# Editing a minibinder against a SnoaL-like domain-containing protein

The target is a SnoaL-like domain-containing protein from Bacilli.

Target sequence: MNKLILDDYFARFDDARQGAAQKEALHELFSEELVFVLNGQEIKGKSNWRAFIDKVYQSNEQLVHMYNGWEQQEDGTYQTRWAICGKRFETGVYTEEGMDIARLDDQGKIVYLENVPDNTAFFS

Starting binder: SLMDVARELLRALAELAGVDPDEVMAIVENNPDIPVEDVPGFKDSPEDVQNPIWFMFKRVHKVLREKGVSEQTLDTLRKLAEIFKGQ

This is the structural model for those sequences.
């Protein structure tokens, strides 16, 4: 089966709350050379991604992603729309929508990941 | 309200999964009394048996399974329902 590694990304993201094994399964999808973009800021390195995921689950009891499928663009990037439902320990249930842009390296690992929420003022 | 949020999530799930959102919302509106006994992956707690959001997700899950939607969509729906447990 020719399965795109990006098809595993959101499910493994959501499962990462379960423990160390699930976190490692998520992190296996990424290149050591990862660059990711949050709030318009480039952040380099898989270790910073690991720290980000840890911070997410310090404030969120659970997250569930929905997406409409990764579509490859003419420039080789992949794009998908997403929606999330999360439950924060402090403030409860919330939702957000947006788009992600990703690029894979020659080994099929995620080497670039950009999060583009629909409400940029909310995340600024 | 949490019920309004849950309805918005069901509509978003439908749109993203390629299922007609109006068809999904019709399940919510037209089937309030359908018994929702065992649905795979839904574990009822004593608190859950009185939670209308929990049962709405169960009803939608049951009907969408019968319509042949993907297991990924059904699993996402179950996980969404779990977020609303105890609410």
């Amino acid at each position: 089966m020719n399965k795109l590694i990006l098809d595993d990304y959101f499910a493994r993201f959501d499962d990462a709350r379960q423990g160390a094994a699930q976190k490692e399964a998520l992190h296996e999808l990424f290149s050591e050379e990862l660059v990711f973009v949050l709030n318009g800021q480039e952040i380099k390195g898989k270790s910073n991604w690991r720290a980000f995921i840890d911070k997410v689950y310090q404030s969120n009891e659970q997250l569930v992603h929905m997406y409409n499928g990764w579509e490859q663009q003419e420039d080789g990037t992949y794009q998908t729309r997403w929606a999330i439902c999360g439950k924060r320990f402090e403030t409860g249930v919330y939702t957000e929508e947006g788009m992600d842009i990703a690029r894979l390296d020659d080994q099929g690992k995620i080497v670039y990941l950009e999060n583009v929420p629909d409400n940029t003022a909310f995340f600024s | 309200s949490l019920m309004d949020v849950a309805r918005e999530l069901l509509r978003a799930l439908a749109e993203l999964a390629g299922v007609d959102p109006d068809e999904v919302m019709a399940i919510v509106e037209n089937n309030p009394d359908i018994p929702v006994e065992d649905v795979p992956g839904f574990k009822d707690s004593p608190e859950d048996v009185q939670n209308p959001i929990w049962f709405m997700f169960k009803r939608v899950h049951k009907v969408l399974r019968e319509k042949g939607v993907s297991e990924q969509t059904l699993d996402t729906l179950r996980k969404l329902a779990e977020i609303f447990k105890g609410q």

Every structure and outcome here is computed rather than measured, and each effect comes from comparing predicted interfaces.

## L9E and K85E

Problem: True or false: the L9E, K85E variant is predicted to bind less tightly than its parent sequence, the starting binder.

Solution: True, far less tightly. Binder L9, in helix 1, rests against target C85 and T95, while binder K85 only grazes target K87. The variant cannot be placed reliably on the target. Burying a charge at position 9 is a plausible cause, though neither edit is tested alone.

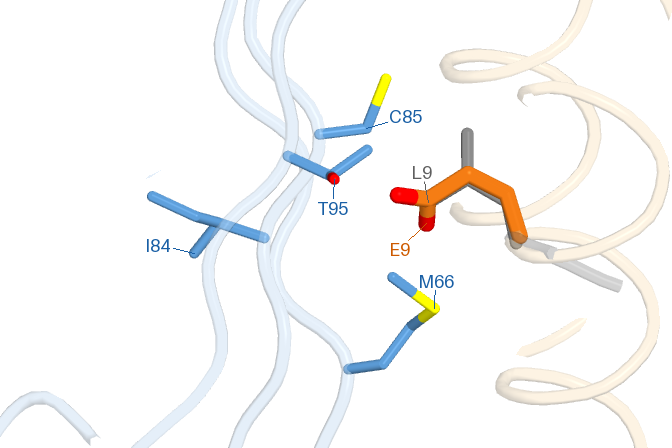
L9E laid onto the parent's pose near target C85 and T95, with the old side chain gray, the new one orange and target residues blue. Dashes in these pictures mark polar contacts in a single prediction; some don't hold up in repeat predictions, and the text doesn't count them.

## I83W and Q87R

Problem: If the binder carried I83W and Q87R, would its predicted binding get stronger?

Solution: No, it would weaken sharply. Binder I83, in helix 5, nestles among target Q62, V64, C85 and V93, whereas binder Q87 is peripheral. No dependable binding arrangement emerges, perhaps because tryptophan is too bulky for the isoleucine's place.

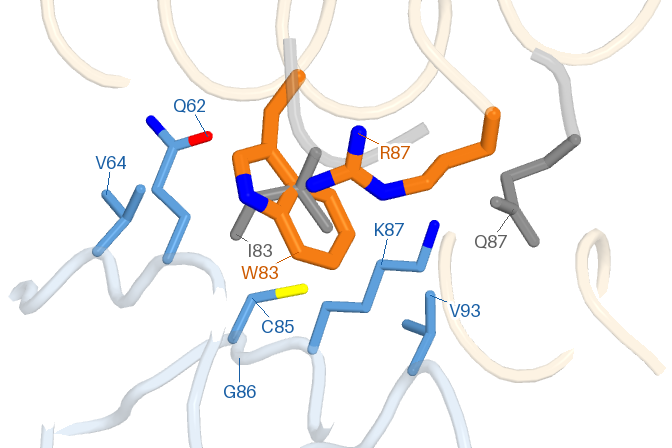
I83W and Q87R with target Q62, V64, C85, K87 and V93.

## K79Y and I83N

Problem: Categorise K79Y with I83N: affinity-enhancing, affinity-reducing or affinity-neutral.

Solution: Strongly affinity-reducing, by prediction. Both original side chains lean on target V64, and without them the binder's placement is uncertain. Asparagine may be too polar for this largely hydrophobic patch, but losing the lysine could also matter.

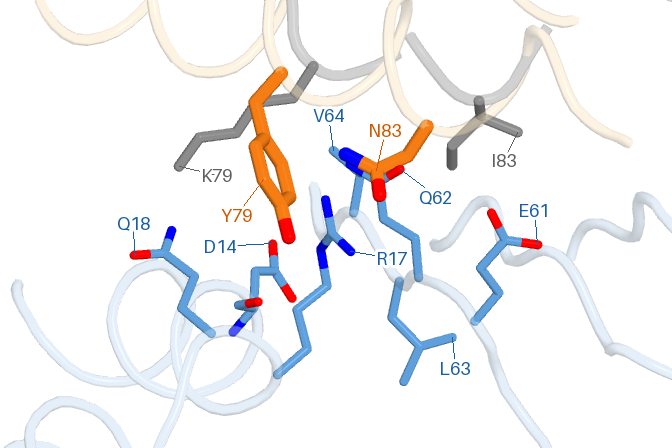
I83N and K79Y laid onto the parent's pose near target Q62, L63 and V64.

## L9Y, L16F and F84Y

Problem: How do L9Y, L16F and F84Y alter the way the binder recognises the target?

Solution: Predicted recognition worsens greatly. In the parent sequence, L9 meets target C85 and T95, L16 covers the patch around target M66 and A83, and F84 meets target C85 and V93. All the replacements are larger, so crowding may be why no convincing complex forms.

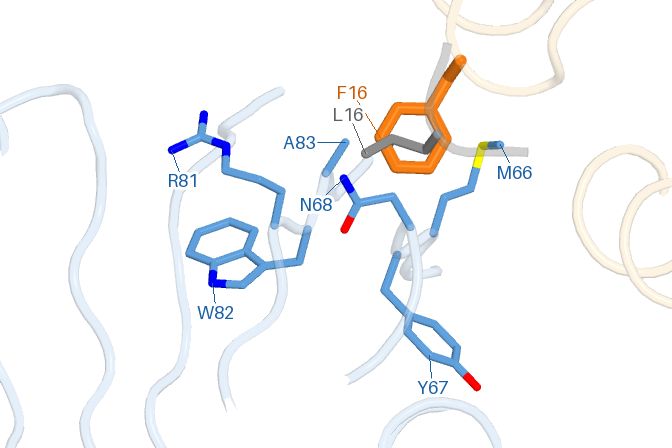
L16F with target M66, Y67, N68, R81 and A83.

## Q72F, I83L and F84Y

Problem: Do Q72F, I83L and F84Y reduce the binder's predicted affinity?

Solution: Yes, severely. Binder Q72 only brushes target Y67, but binder I83 and F84 both cover target C85 and V93. Changed branching and an added hydroxyl could spoil that nonpolar fit, although there is no reliable structure to check.

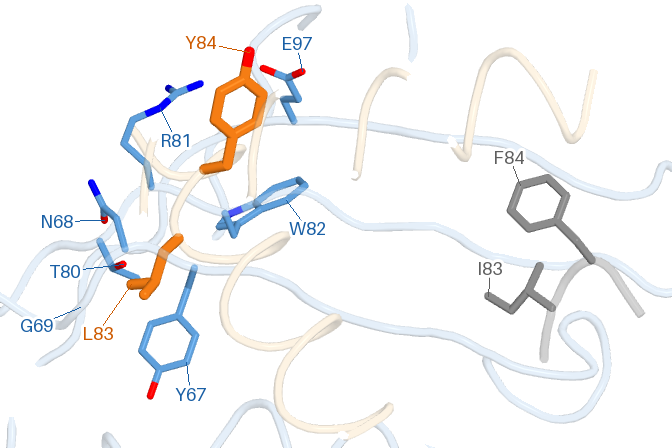
I83L and F84Y laid onto the parent's pose, with target Y67, N68, R81, W82 and E97 drawn.

## L9Q and L13R

Problem: Do L9Q and L13R undermine what the parent sequence already does well?

Solution: No, they build on it, with a large predicted gain. Binder Q9 stays against target C85 and T95 and adds a hydrogen bond to the backbone of target I84. Binder R13 stays against target M66 and bonds to the backbone of target V64. Long polar side chains can satisfy a strand's exposed backbone while their stems preserve packing, which may help here. This variant becomes the parent sequence.

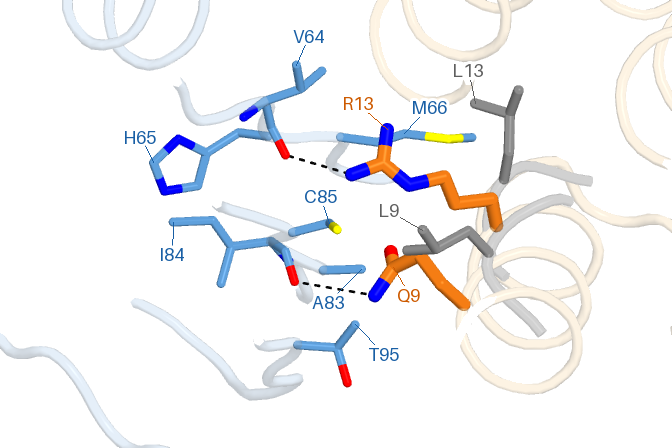
L9Q and L13R with target V64, M66, I84, C85 and T95.

## V5E, R13L and L16F

Problem: True or false: the V5E, R13L, L16F variant is predicted to bind less tightly than the parent sequence.

Solution: True, by a wide margin. Binder position 5 loses its light touch on target V93 and T95, and position 13 its bond to target V64. Binder F16 gains target Y67 but leaves R81 and W82. The whole binder shifts, and its L2 comes off target V93, so no single edit can be blamed.

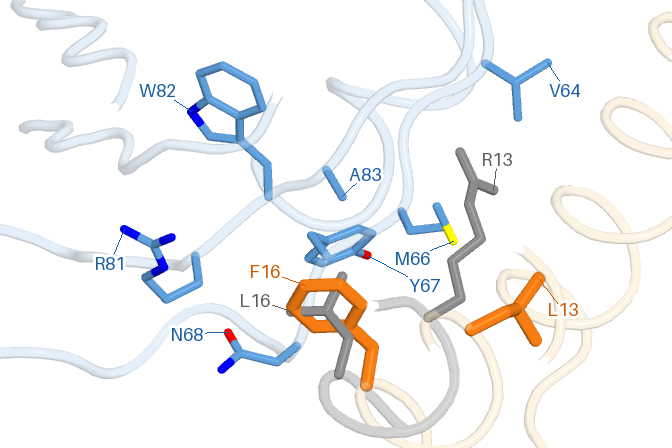
L16F and R13L with target V64, M66, Y67, R81 and W82.

## Q9T and R13L

Problem: If the binder carried Q9T and R13L, would its predicted binding get stronger?

Solution: No, it would stay about the same, so the parent sequence stands. The backbone hydrogen bonds vanish, but new packing may compensate: binder T9 reaches target M66, and binder V5, L16 and L80 gain contacts. This variant differs from the start only by L9T, so position 9 alone can deliver a large predicted gain, even without those bonds.

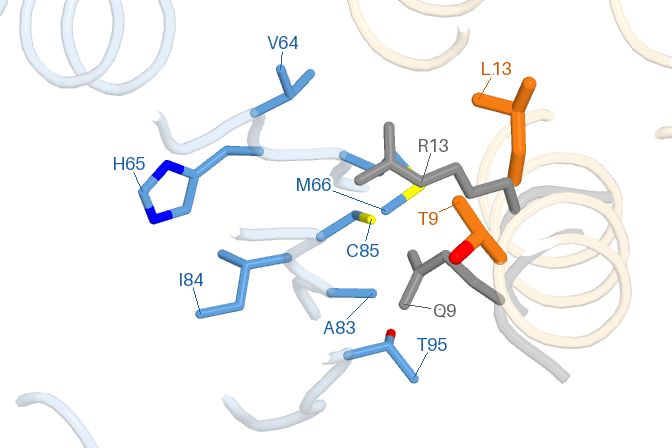
Q9T and R13L with target V64, M66, I84 and C85.

## L2V and Q9H

Problem: Are L2V and Q9H together affinity-enhancing, affinity-reducing or affinity-neutral?

Solution: They are predicted to be heavily affinity-reducing. Valine may be too short to reach target V93 as binder L2 does, and a rigid histidine ring may miss the bond from binder Q9 to target I84. The variant finds no trustworthy placement, leaving both ideas untested.

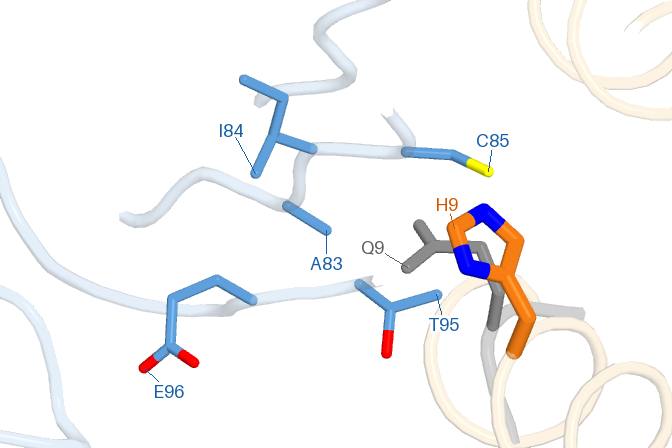
Q9H with target I84, C85 and T95.

## A12R and R13I

Problem: How do A12R and R13I alter recognition of the target?

Solution: Modelled recognition improves. Binder A12 simply abuts target E97, whereas R12 forms a salt bridge with it and lies along target M66 and A83. Binder I13 gives up the bond to target V64 and only skims M66. Elsewhere, binder L80 gains target V64 and M66, and binder E82 bonds to target Q62. Arginine seems better placed beside an acidic partner, though the edits are not separated. Both are carried forward.

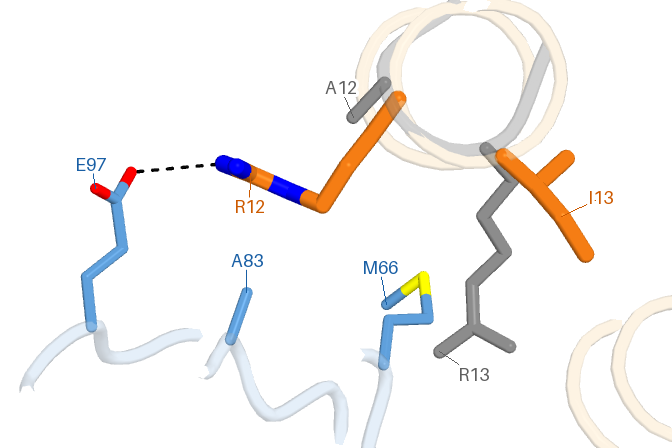
A12R and R13I with target M66, A83 and E97, the old binder laid onto the new pose.

## I13L and E15R

Problem: Do I13L and E15R reduce predicted affinity?

Solution: No, they leave it roughly as is. Binder L13 sits more fully against target M66 than isoleucine does, while position 15 has no lasting target contact with either charge. The extra packing brings no clear net benefit, and the parent sequence is unchanged.

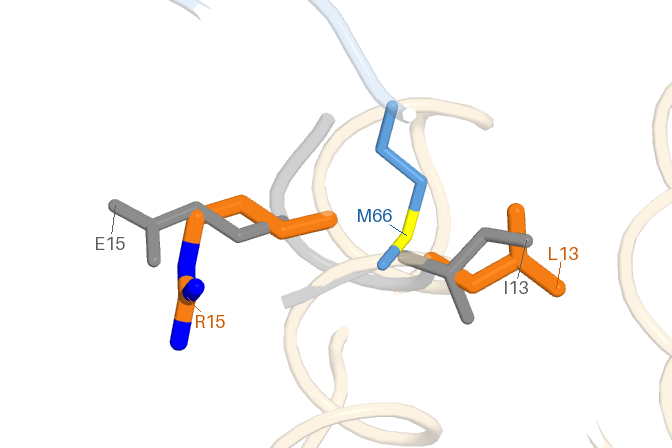
I13L and E15R with target M66.

## V5S and L80A

Problem: Do V5S and L80A undermine the parent sequence's strengths?

Solution: Yes, predicted binding falls steeply. Binder L80 spans target V64, M66 and C85, a surface that alanine scarcely reaches, while position 5 stays marginal. The salt bridge from binder K79 to target D15 also goes, as does the bond from binder E82 to target Q62. Lost hydrophobic bulk on helix 5 is the likelier cause.

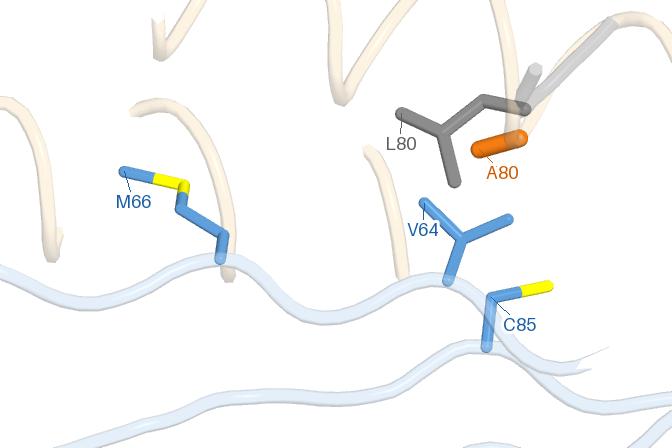
L80A with target V64, M66 and C85.

## E8L, I13L and F55L

Problem: True or false: the E8L, I13L, F55L variant is expected to bind less tightly than the parent sequence.

Solution: False; it is expected to bind more tightly. Binder L13 settles against target M66, L8 grazes target T95, and position 55 stays off the interface. Target T95 also gains packing from binder V5 and hydrogen bonds from binder Q9 and R12. Since I13L brings no gain alongside E15R, the closer fit around T95 may be the difference. The whole set joins the parent sequence.

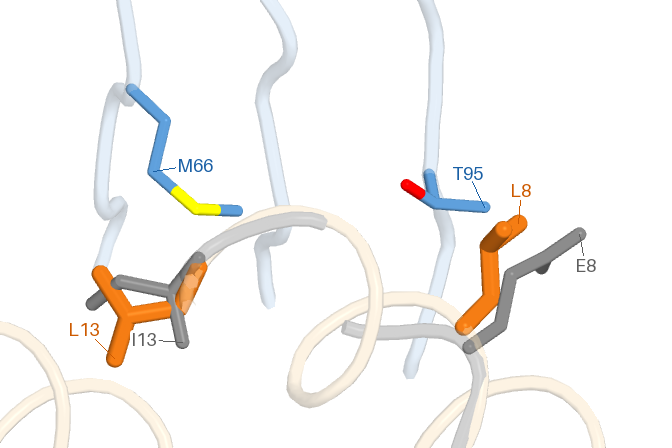
I13L and E8L with target M66 and T95.

## L16I and K85W

Problem: With L16I and K85W, would predicted binding get stronger?

Solution: No, it would become much weaker. Binder L16 lies across target M66, Y67 and N68, while binder K85 sits at the rim. Isoleucine's earlier branching or tryptophan's bulk could disturb the fit, but the modelled complex is too uncertain to say.

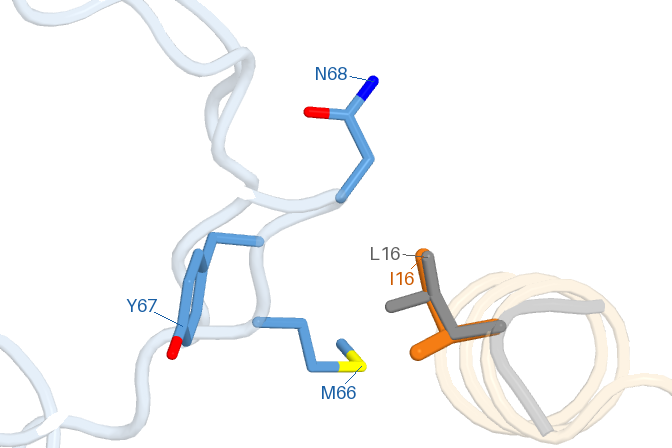
L16I laid onto the parent's pose beside target M66, Y67 and N68.

## Q9W, L80F and I83N

Problem: Categorise Q9W, L80F and I83N together: affinity-enhancing, affinity-reducing or affinity-neutral.

Solution: Markedly affinity-reducing, as computed. Binder W9 spreads over more of the target, F80 keeps the leucine's partners, and N83 bonds to target Q62 and the C85 backbone. Yet binder position 83 abandons target V64 and V93, and positions 9 and 12 lose their bonds to target T95. The new contacts apparently cannot replace the old.

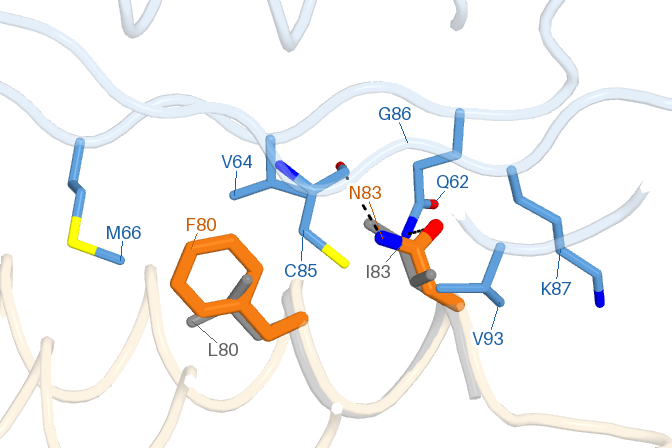
I83N and L80F with target Q62, V64, M66, C85 and V93.

## R12Y and L16K

Problem: How do R12Y and L16K alter the way the binder recognises the target?

Solution: Predicted recognition worsens. Binder Y12 keeps the arginine's packing, but trades the salt bridge with target E97 for a hydrogen bond and loses the bond to target T95. Binder K16 makes only glancing contact with target M66 and Y67. Lost charge pairing and lost leucine packing may both contribute.

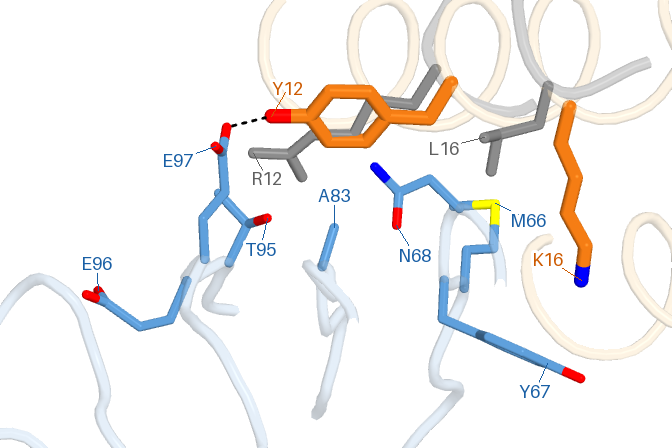
R12Y and L16K with target M66, Y67, T95 and E97.

## What this target wants from a binder

The best design carries E8L, L9Q, A12R and F55L, and is predicted to bind far better than the start.

Final sequence: SLMDVARLQLRRLAELAGVDPDEVMAIVENNPDIPVEDVPGFKDSPEDVQNPIWLMFKRVHKVLREKGVSEQTLDTLRKLAEIFKGQ

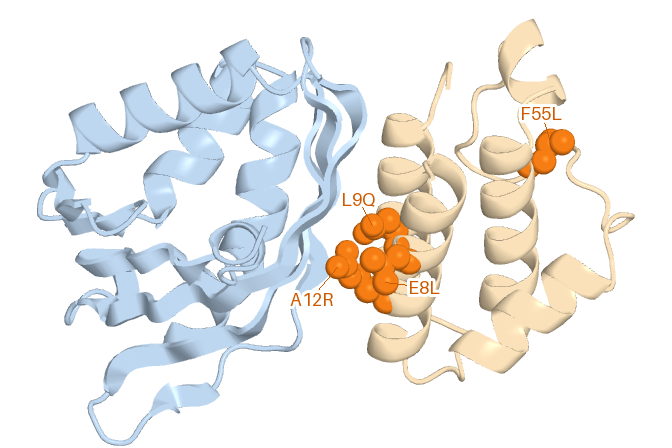
The final complex, with the target pale blue, the binder pale orange and side chains that differ from the start as orange spheres.

The predictions favor hydrophobic cover over the target's strand residues V64, M66, C85 and V93, supplied by binder L2, L13 and L16 on helix 1 and L80, I83 and F84 on helix 5. Around that core they favor matched polar groups: binder Q9 and R12 bonding to target T95, R12 pairing with target E97, K79 with target D15, and E82 with target Q62. Threonine also serves at binder position 9 in the starting background.

They disfavor variants with an acidic or aromatic residue at binder position 9, alanine or phenylalanine at 80, or any of the tested replacements for L16, I83 and F84. Those edits all come in combinations, so each warning remains an inference.